Mutating a minibinder against a KH-like RNA-binding domain

The target is a KH-like RNA-binding domain-containing protein from Lagomorpha.

Target sequence: AMAMSTLSQQPWWMVPENFDTPMVVYLEEEQEEQIFGHNDAHLRCIEVHSQTLIQLESWFTARGQTRVTIVGPPRARQWLMDMICSVGSPDSCIRTRGRKMLQRVQSRPLTEDDLAVPCRVRPDTSC

Starting binder sequence: PPLSAASLSPRELEELVEDLRAYFPGMSDEEARRLVEALLRVPGGAEVLVIIRKKRIKRERAAQQ

Predicted structure:
Amino acid sequence: AMAMSTLSQQPWWMVPENFDTPMVVYLEEEQEEQIFGHNDAHLRCIEVHSQTLIQLESWFTARGQTRVTIVGPPRARQWLMDMICSVGSPDSCIRTRGRKMLQRVQSRPLTEDDLAVPCRVRPDTSC
Amino acid sequence: PPLSAASLSPRELEELVEDLRAYFPGMSDEEARRLVEALLRVPGGAEVLVIIRKKRIKRERAAQQ
Repeated sequence: AMAMSTLSQQPWWMVPENFDTPMVVYLEEEQEEQIFGHNDAHLRCIEVHSQTLIQLESWFTARGQTRVTIVGPPRARQWLMDMICSVGSPDSCIRTRGRKMLQRVQSRPLTEDDLAVPCRVRPDTSC
Repeated sequence: PPLSAASLSPRELEELVEDLRAYFPGMSDEEARRLVEALLRVPGGAEVLVIIRKKRIKRERAAQQ
């Protein structure tokens, strides 16, 4: 077996600043199932691969929306927010990109290259 | 009243440590104790500890099925 380098990264939870600015977004039940799976089956995988903590509070609003709270490093939080907003976009091109992001984070851990690509370089507006 | 490190009983501290170690694989006992202390010193940190406990409870409920 290959020897592991001792220059390993500090776990994200060892940096207190990562807990200061959670992001919040509200999802319809259908959107929650599409992203996180039936009964949130994919939630833990997404958390582990993105190095974040994600809370889902179903039926949070009177309309039955789920409140999603994302805690973690700033670039990881933004990447997840972009993915979630893109999956739910009415624009088919943006939606396709969002589904690819979803597949990507479900398949394997995000890399620095994934997080370094500015998904929002061109848009003047966010989703 | 808000949780603080100065007001935690030894049992309360141990429960929070167990929550963190259950949620973050590979976290040592010492690392968990340091994180609890750090979180209790920052705004919003107690909310994070509550989130982790809620997620542990939800996981336990799912395991009953």

All structures and binding effects described here are predicted by computation, and none has been measured.

Does Gly44Ser improve the starting binder's fit to the target? Yes, predicted binding improves. Gly44, in the binder's third helix, makes no lasting contact. Serine rests against target Asp20 and Pro22 and hydrogen bonds to the Asp20 backbone, while binder Phe24 gains contact with target Phe19. A small polar side chain seems to suit this target loop. The variant becomes the template, the best design so far, on which the next step builds.

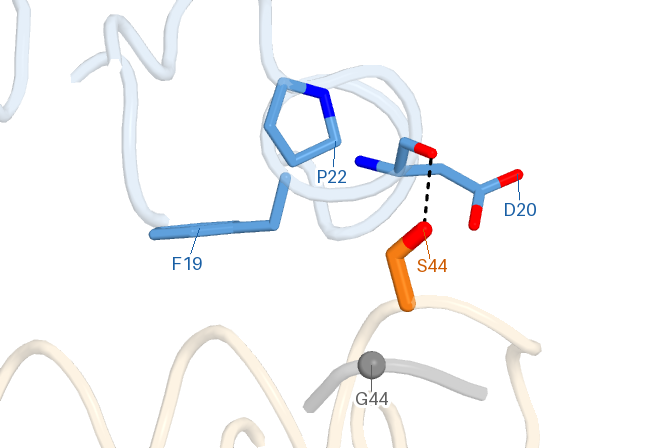
Gly44Ser near target Phe19, Asp20 and Pro22, with the old residue in gray, the new one in orange and target residues in blue. Throughout, dashed lines are the polar contacts of just the one model drawn; some don't hold up in repeat predictions, and the text doesn't count them.

Is binding preserved in the Phe24Leu variant? No, it is predicted to be reduced. From a binder loop, Phe24 lies against target Trp12, Trp13 and Phe19. Leucine keeps the tryptophans but loses Phe19, and binder Tyr23 loses contact with target Leu53. The larger, flat ring probably spans this aromatic cluster better, and Phe24 stays.

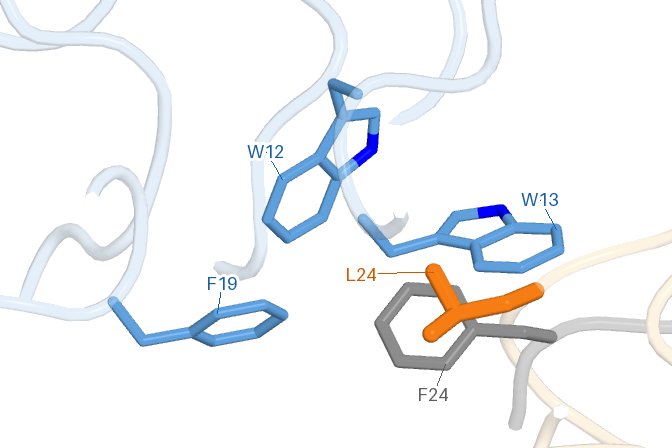
Phe24Leu beside target Trp12, Trp13 and Phe19.

Is Phe24Ile/Pro43Glu/Ser44Ile deleterious to binding? Yes, severely so in the prediction. The variant cannot be placed reliably on the target, so its contacts are unknown. It gives up the ring at position 24 and the hydroxyl at 44, and puts an acid where loop residue Pro43 grazed target Asp20. Any of these could contribute, and none is kept.

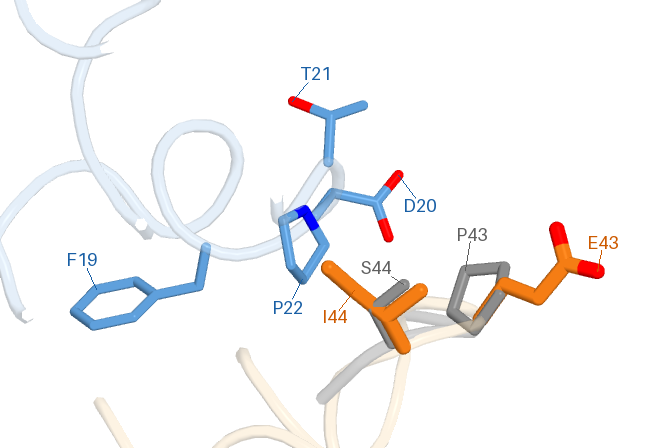
Ser44Ile and Pro43Glu, laid onto the template's pose, near target Phe19, Asp20, Thr21 and Pro22.

Is the Lys55Gly variant worse at binding than the template? Yes, it is predicted to be far worse. Lys55, in the binder's third helix, forms a salt bridge with target Glu47, lies against Leu53 and Ile54, and hydrogen bonds to the Ile54 backbone. Glycine does none of this and may also loosen the helix. Binder Arg59 takes up a salt bridge with Glu47, apparently too little to compensate, so Lys55 stays.

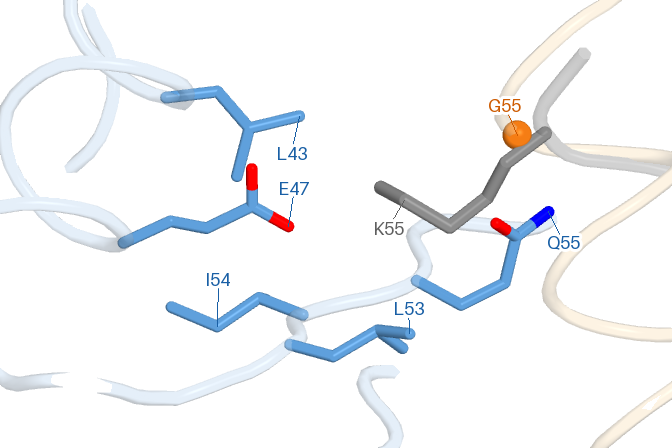
Lys55Gly near target Leu43, Glu47, Leu53, Ile54 and Gln55.

Is the Ile52Leu variant likely to gain or lose affinity? It is predicted to gain. Either side chain reaches from the third helix to Leu53 on a target strand. The new contacts come from binder Tyr23, which now leans on target Glu47 and hydrogen bonds to the Thr52 backbone. Leucine branches farther from the backbone and suits helices better, which may help its neighbors settle. Leu52 joins the template.

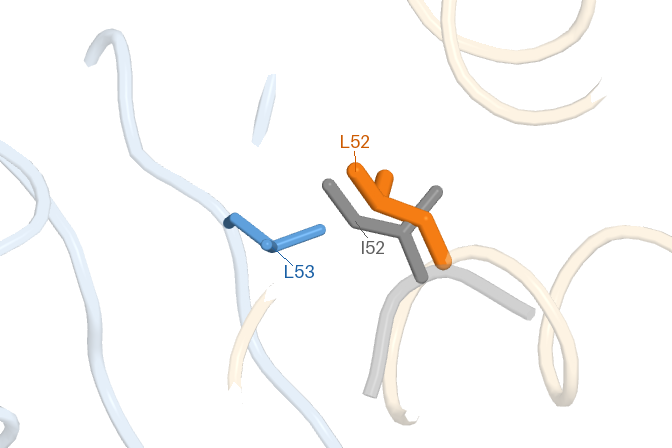
Ile52Leu beside target Leu53.

Would the Ile51Arg variant bind more weakly than the template, or more strongly? Much more weakly, by prediction. Ile51, also in the third helix, covers target Leu53 and Gln55, whereas arginine keeps only Gln55. Binder Val48 also loses target Val71, binder Lys54 loses its salt bridge to Glu57, and the Tyr23 bond to Thr52 breaks. A long, charged side chain seems to unsettle the helix's seating on the target strands. Ile51 is retained.

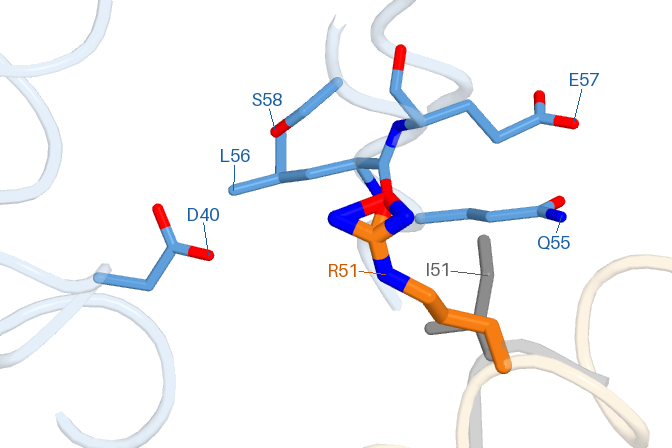
Ile51Arg, with the earlier binder laid onto the new pose, near target Asp40, Gln55, Leu56, Glu57 and Ser58.

Does Leu52Asp improve complementarity with the target? No, predicted binding worsens sharply, and no dependable arrangement of the complex emerges. Binder Leu52 makes a hydrophobic contact with target Leu53. A short carboxylate there would probably shed water without finding a partner, so leucine remains.

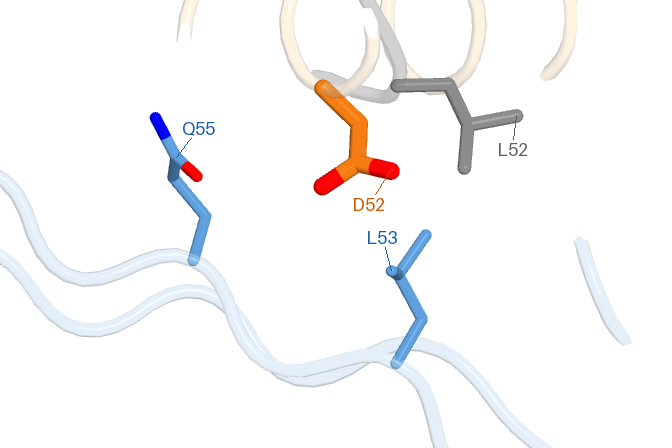
Leu52Asp, laid onto the template's pose, near target Leu53 and Gln55.

Does binding hold up in the Met27Phe variant? No, it is predicted to fall. Binder loop residue Met27 touches target Trp13, and phenylalanine reaches both Trp13 and Met14. Binder Val42 gains contact with target Pro16, while binder Glu31 loses Trp13. These contacts do not clearly explain the decline, though flexible methionine may fit more easily than a rigid ring. Met27 stays.

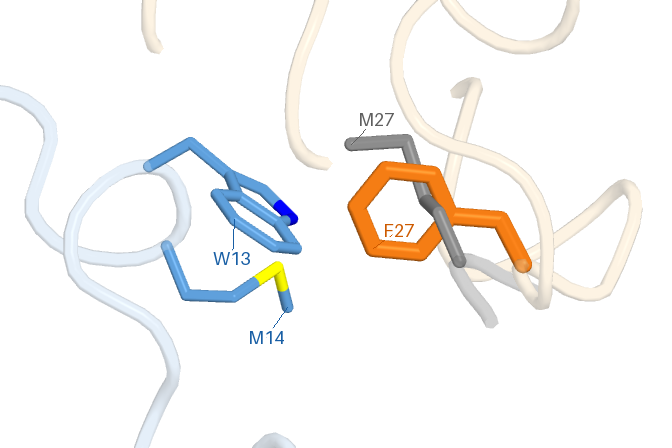
Met27Phe beside target Trp13 and Met14.

Is Leu39Met/Val42Ile harmful to binding? No, it is predicted to be advantageous. Met39, in the binder's second helix, keeps leucine's contact with target Phe19. In the following loop, Val42 only brushed target Pro16, whereas the larger isoleucine sits against Pro16 and Asp20. Binder Leu35 also gains Pro16 and the Ser44 backbone bonds to Asp20, although Tyr23 lets go of target Thr52. Fuller coverage of this patch may explain the gain, but neither mutation is tested alone. Both enter the template.

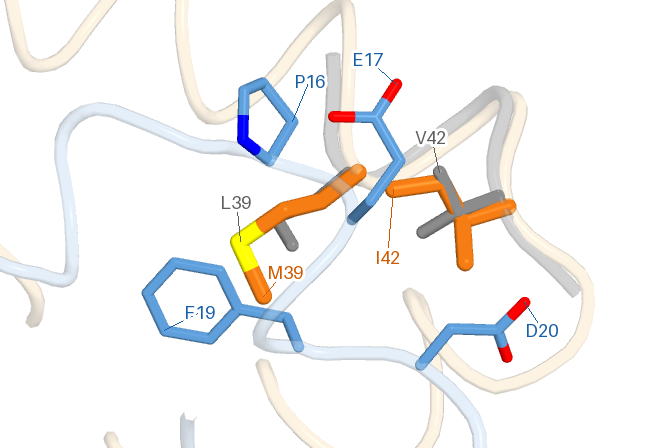
Val42Ile and Leu39Met near target Pro16, Glu17, Phe19 and Asp20.

On this updated template, is the Ile51Arg variant the poorer binder? Yes, it is predicted to be far poorer. Binder Ile51 here contacts target Leu53, Gln55 and Thr69. Arginine hydrogen bonds to Gln55 and touches Glu57 and Thr69, but it leaves Leu53 and approaches the like charge of target Arg67. The binder's Val48 backbone gains a bond to Gln55, while Phe24 loses target Phe19 and Ser44 loses its hydrogen bonding to Asp20. Both arginine variants abandon Leu53, suggesting that new polar contacts cannot replace this hydrophobic one. Ile51 stays.

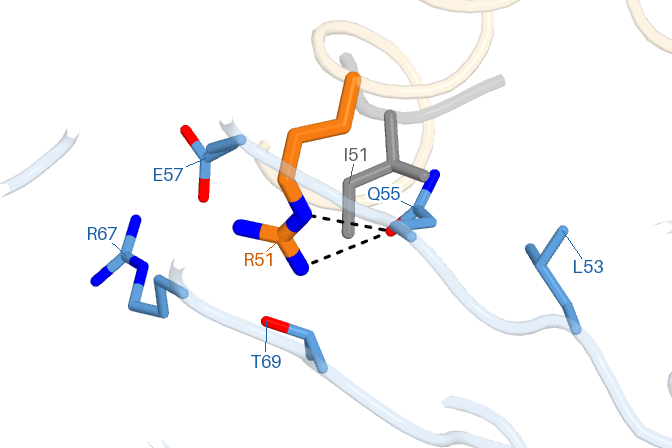
Ile51Arg among target Leu53, Gln55, Glu57, Arg67 and Thr69.

Should the Val48Leu variant gain or lose affinity? It is expected to lose a great deal. Both side chains reach from the third helix to target Phe19 and Val71. With leucine, binder Ile42 gains Phe19 and binder Glu47 forms a salt bridge with target Arg67, but Phe24 loses Phe19, and Leu35 and Ile42 lose Pro16. The extra bulk may push neighboring contacts out of place. Valine is kept.

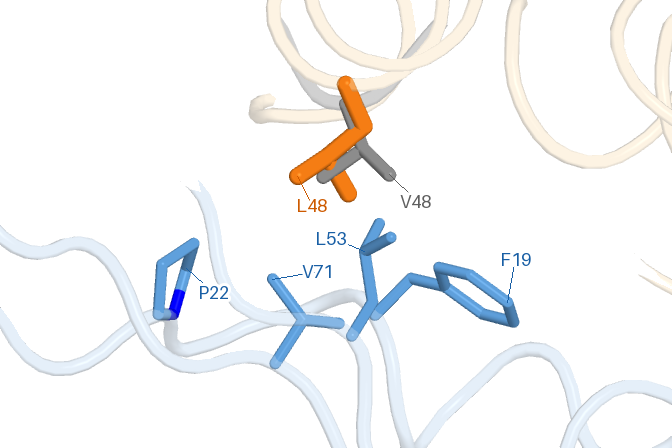
Val48Leu near target Phe19, Pro22, Leu53 and Val71.

Would the Leu16Ala variant bind more weakly or more strongly than the template? Probably neither, as the two are predicted to be roughly equal. Position 16, in the binder's first helix, makes no steady contact with either side chain, which likely explains the tolerance. Binder Ser44 gains a hydrogen bond to the backbone of target Thr21, and binder Glu31 loses Trp13. The template keeps Leu16.

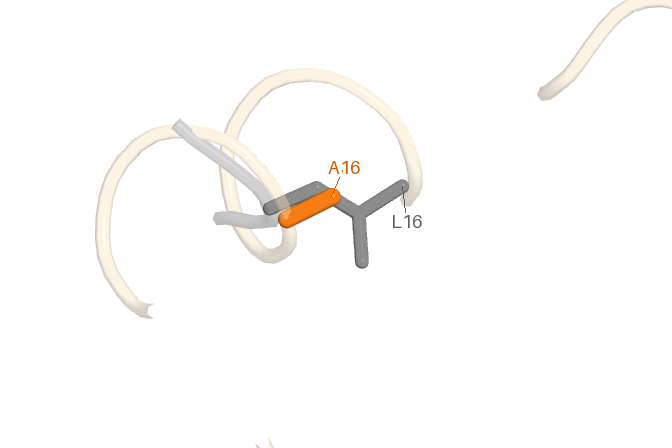
Leu16Ala, with no target residue close enough to be drawn.

Does Leu35His/Lys54Leu improve the fit at the interface? No, predicted binding is much worse. In the binder's second helix, histidine keeps Leu35's contacts with target Pro16 and Phe19, adds Trp13 and Met14, and hydrogen bonds to the Trp13 backbone, while binder Glu31 loses Trp13. In the third helix, Leu54 merely skims target Gln55, where lysine formed a salt bridge with Glu57. The lost charge pair, a polar ring in a hydrophobic patch, or both could be responsible. Neither mutation is kept.

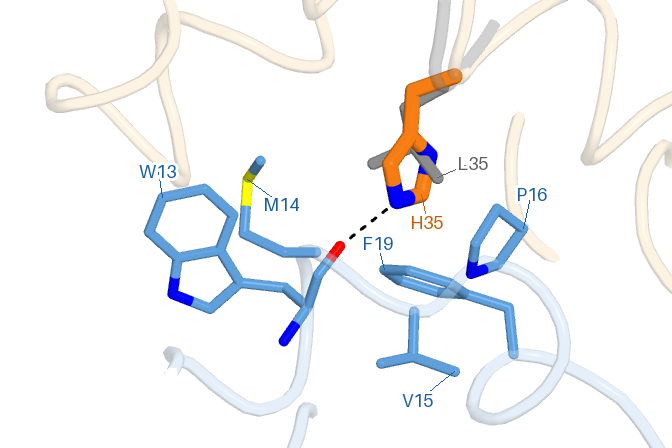
Leu35His near target Trp13, Met14, Val15, Pro16 and Phe19.

Is binding preserved in the Ile42Val/Leu52Met/Lys55Phe variant? No, it is predicted to drop steeply, and the binder's position becomes uncertain. Phenylalanine cannot supply Lys55's salt bridge to target Glu47 or its hydrogen bond to Ile54, which makes it a suspect given the glycine result. However, the side chain against target Pro16 also shrinks and the one against Leu53 changes shape, so the cause is unresolved. The template is unchanged.

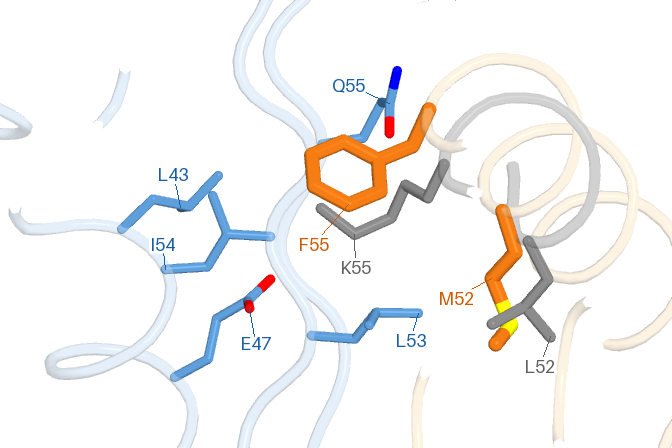
Lys55Phe and Leu52Met near target Leu43, Glu47, Leu53, Ile54 and Gln55.

Is Tyr23Phe/Met39Leu/Lys54Arg deleterious to binding? No, it is predicted to help. In the binder's first helix, Phe23 keeps the backbone hydrogen bond to target Arg44 but gives up tyrosine's side-chain bonds to Arg44 and Glu47, along with its packing against those residues and Leu53. Position 39 returns to leucine and still touches target Phe19. Arg54 keeps the salt bridge to target Glu57, and its broad guanidinium group adds a hydrogen bond to Gln55. That bond may contribute, but the step cannot apportion credit. All three mutations are carried forward.

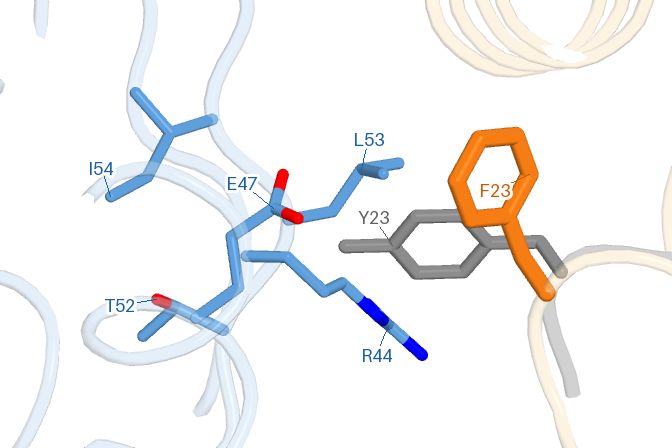
Tyr23Phe near target Arg44, Glu47, Thr52, Leu53 and Ile54.

Is the Met27Ile/Glu47Tyr/Val48Met variant worse at binding than the template? Yes, much worse in the prediction. Binder position 27 trades target Trp13 for Met14, as does Glu31. Binder Glu47, in the third helix, lightly touches target Pro22, Arg67 and Thr69, whereas tyrosine finds no steady partner. Met48 still meets target Phe19 and Val71, but binder Leu35 loses Phe19 and Ser44 changes how it bonds to Asp20. Crowding at 48 would echo the leucine result, though the other mutations may matter too. None is kept.

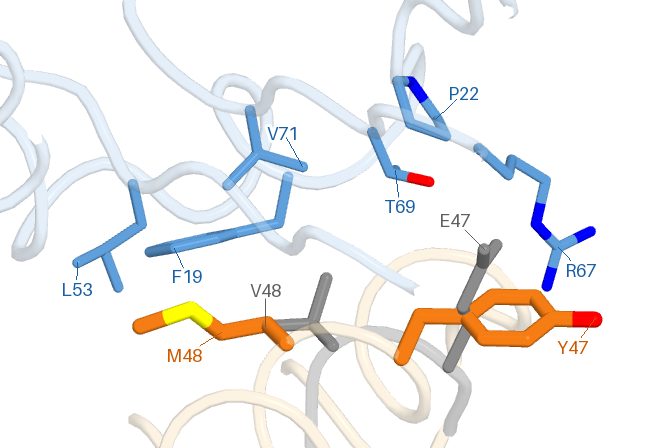
Val48Met and Glu47Tyr near target Phe19, Pro22, Leu53, Arg67, Thr69 and Val71.

The best design overall carries Tyr23Phe/Val42Ile/Gly44Ser/Ile52Leu/Lys54Arg. It is predicted to bind far better than the starting binder, with a confidently modelled interface.

Final binder sequence: PPLSAASLSPRELEELVEDLRAFFPGMSDEEARRLVEALLRIPSGAEVLVILRRKRIKRERAAQQ

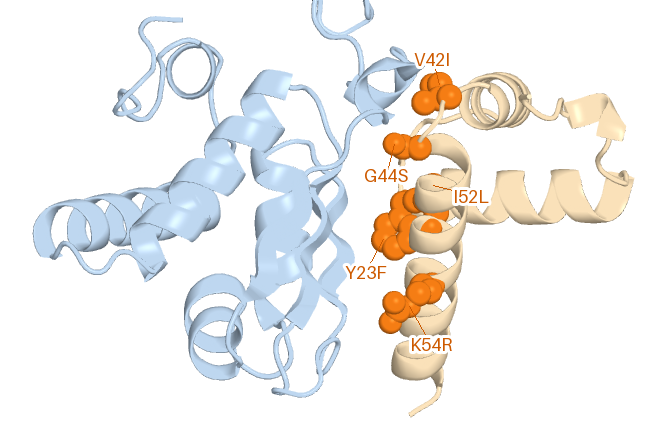
The final complex, with the target in pale blue, the binder in pale orange and side chains that differ from the start as orange spheres.

The predictions favor a binder that covers two hydrophobic areas of this target. At target Trp12, Trp13, Pro16 and Phe19, they favor an aromatic ring at binder position 24 and methionine at 27, with Leu35, Leu39 and Ile42 completing the cover in the best design. On the strands bearing target Leu53 and Val71, they favor compact valine at 48, isoleucine at 51 and leucine at 52.

Around these areas, the predictions favor serine at binder position 44 to hydrogen bond with target Asp20, and lysine at 55 to engage target Glu47 and the Ile54 backbone. The best design also pairs binder Arg54 with target Gln55 and Glu57, and binder Lys58 with target Asp40, while position 23 holds target Arg44 through its backbone without needing a hydroxyl. The predictions disfavor charged side chains at 51 or 52, extra bulk at 48, leucine at 24, phenylalanine at 27 and the loss of Lys55.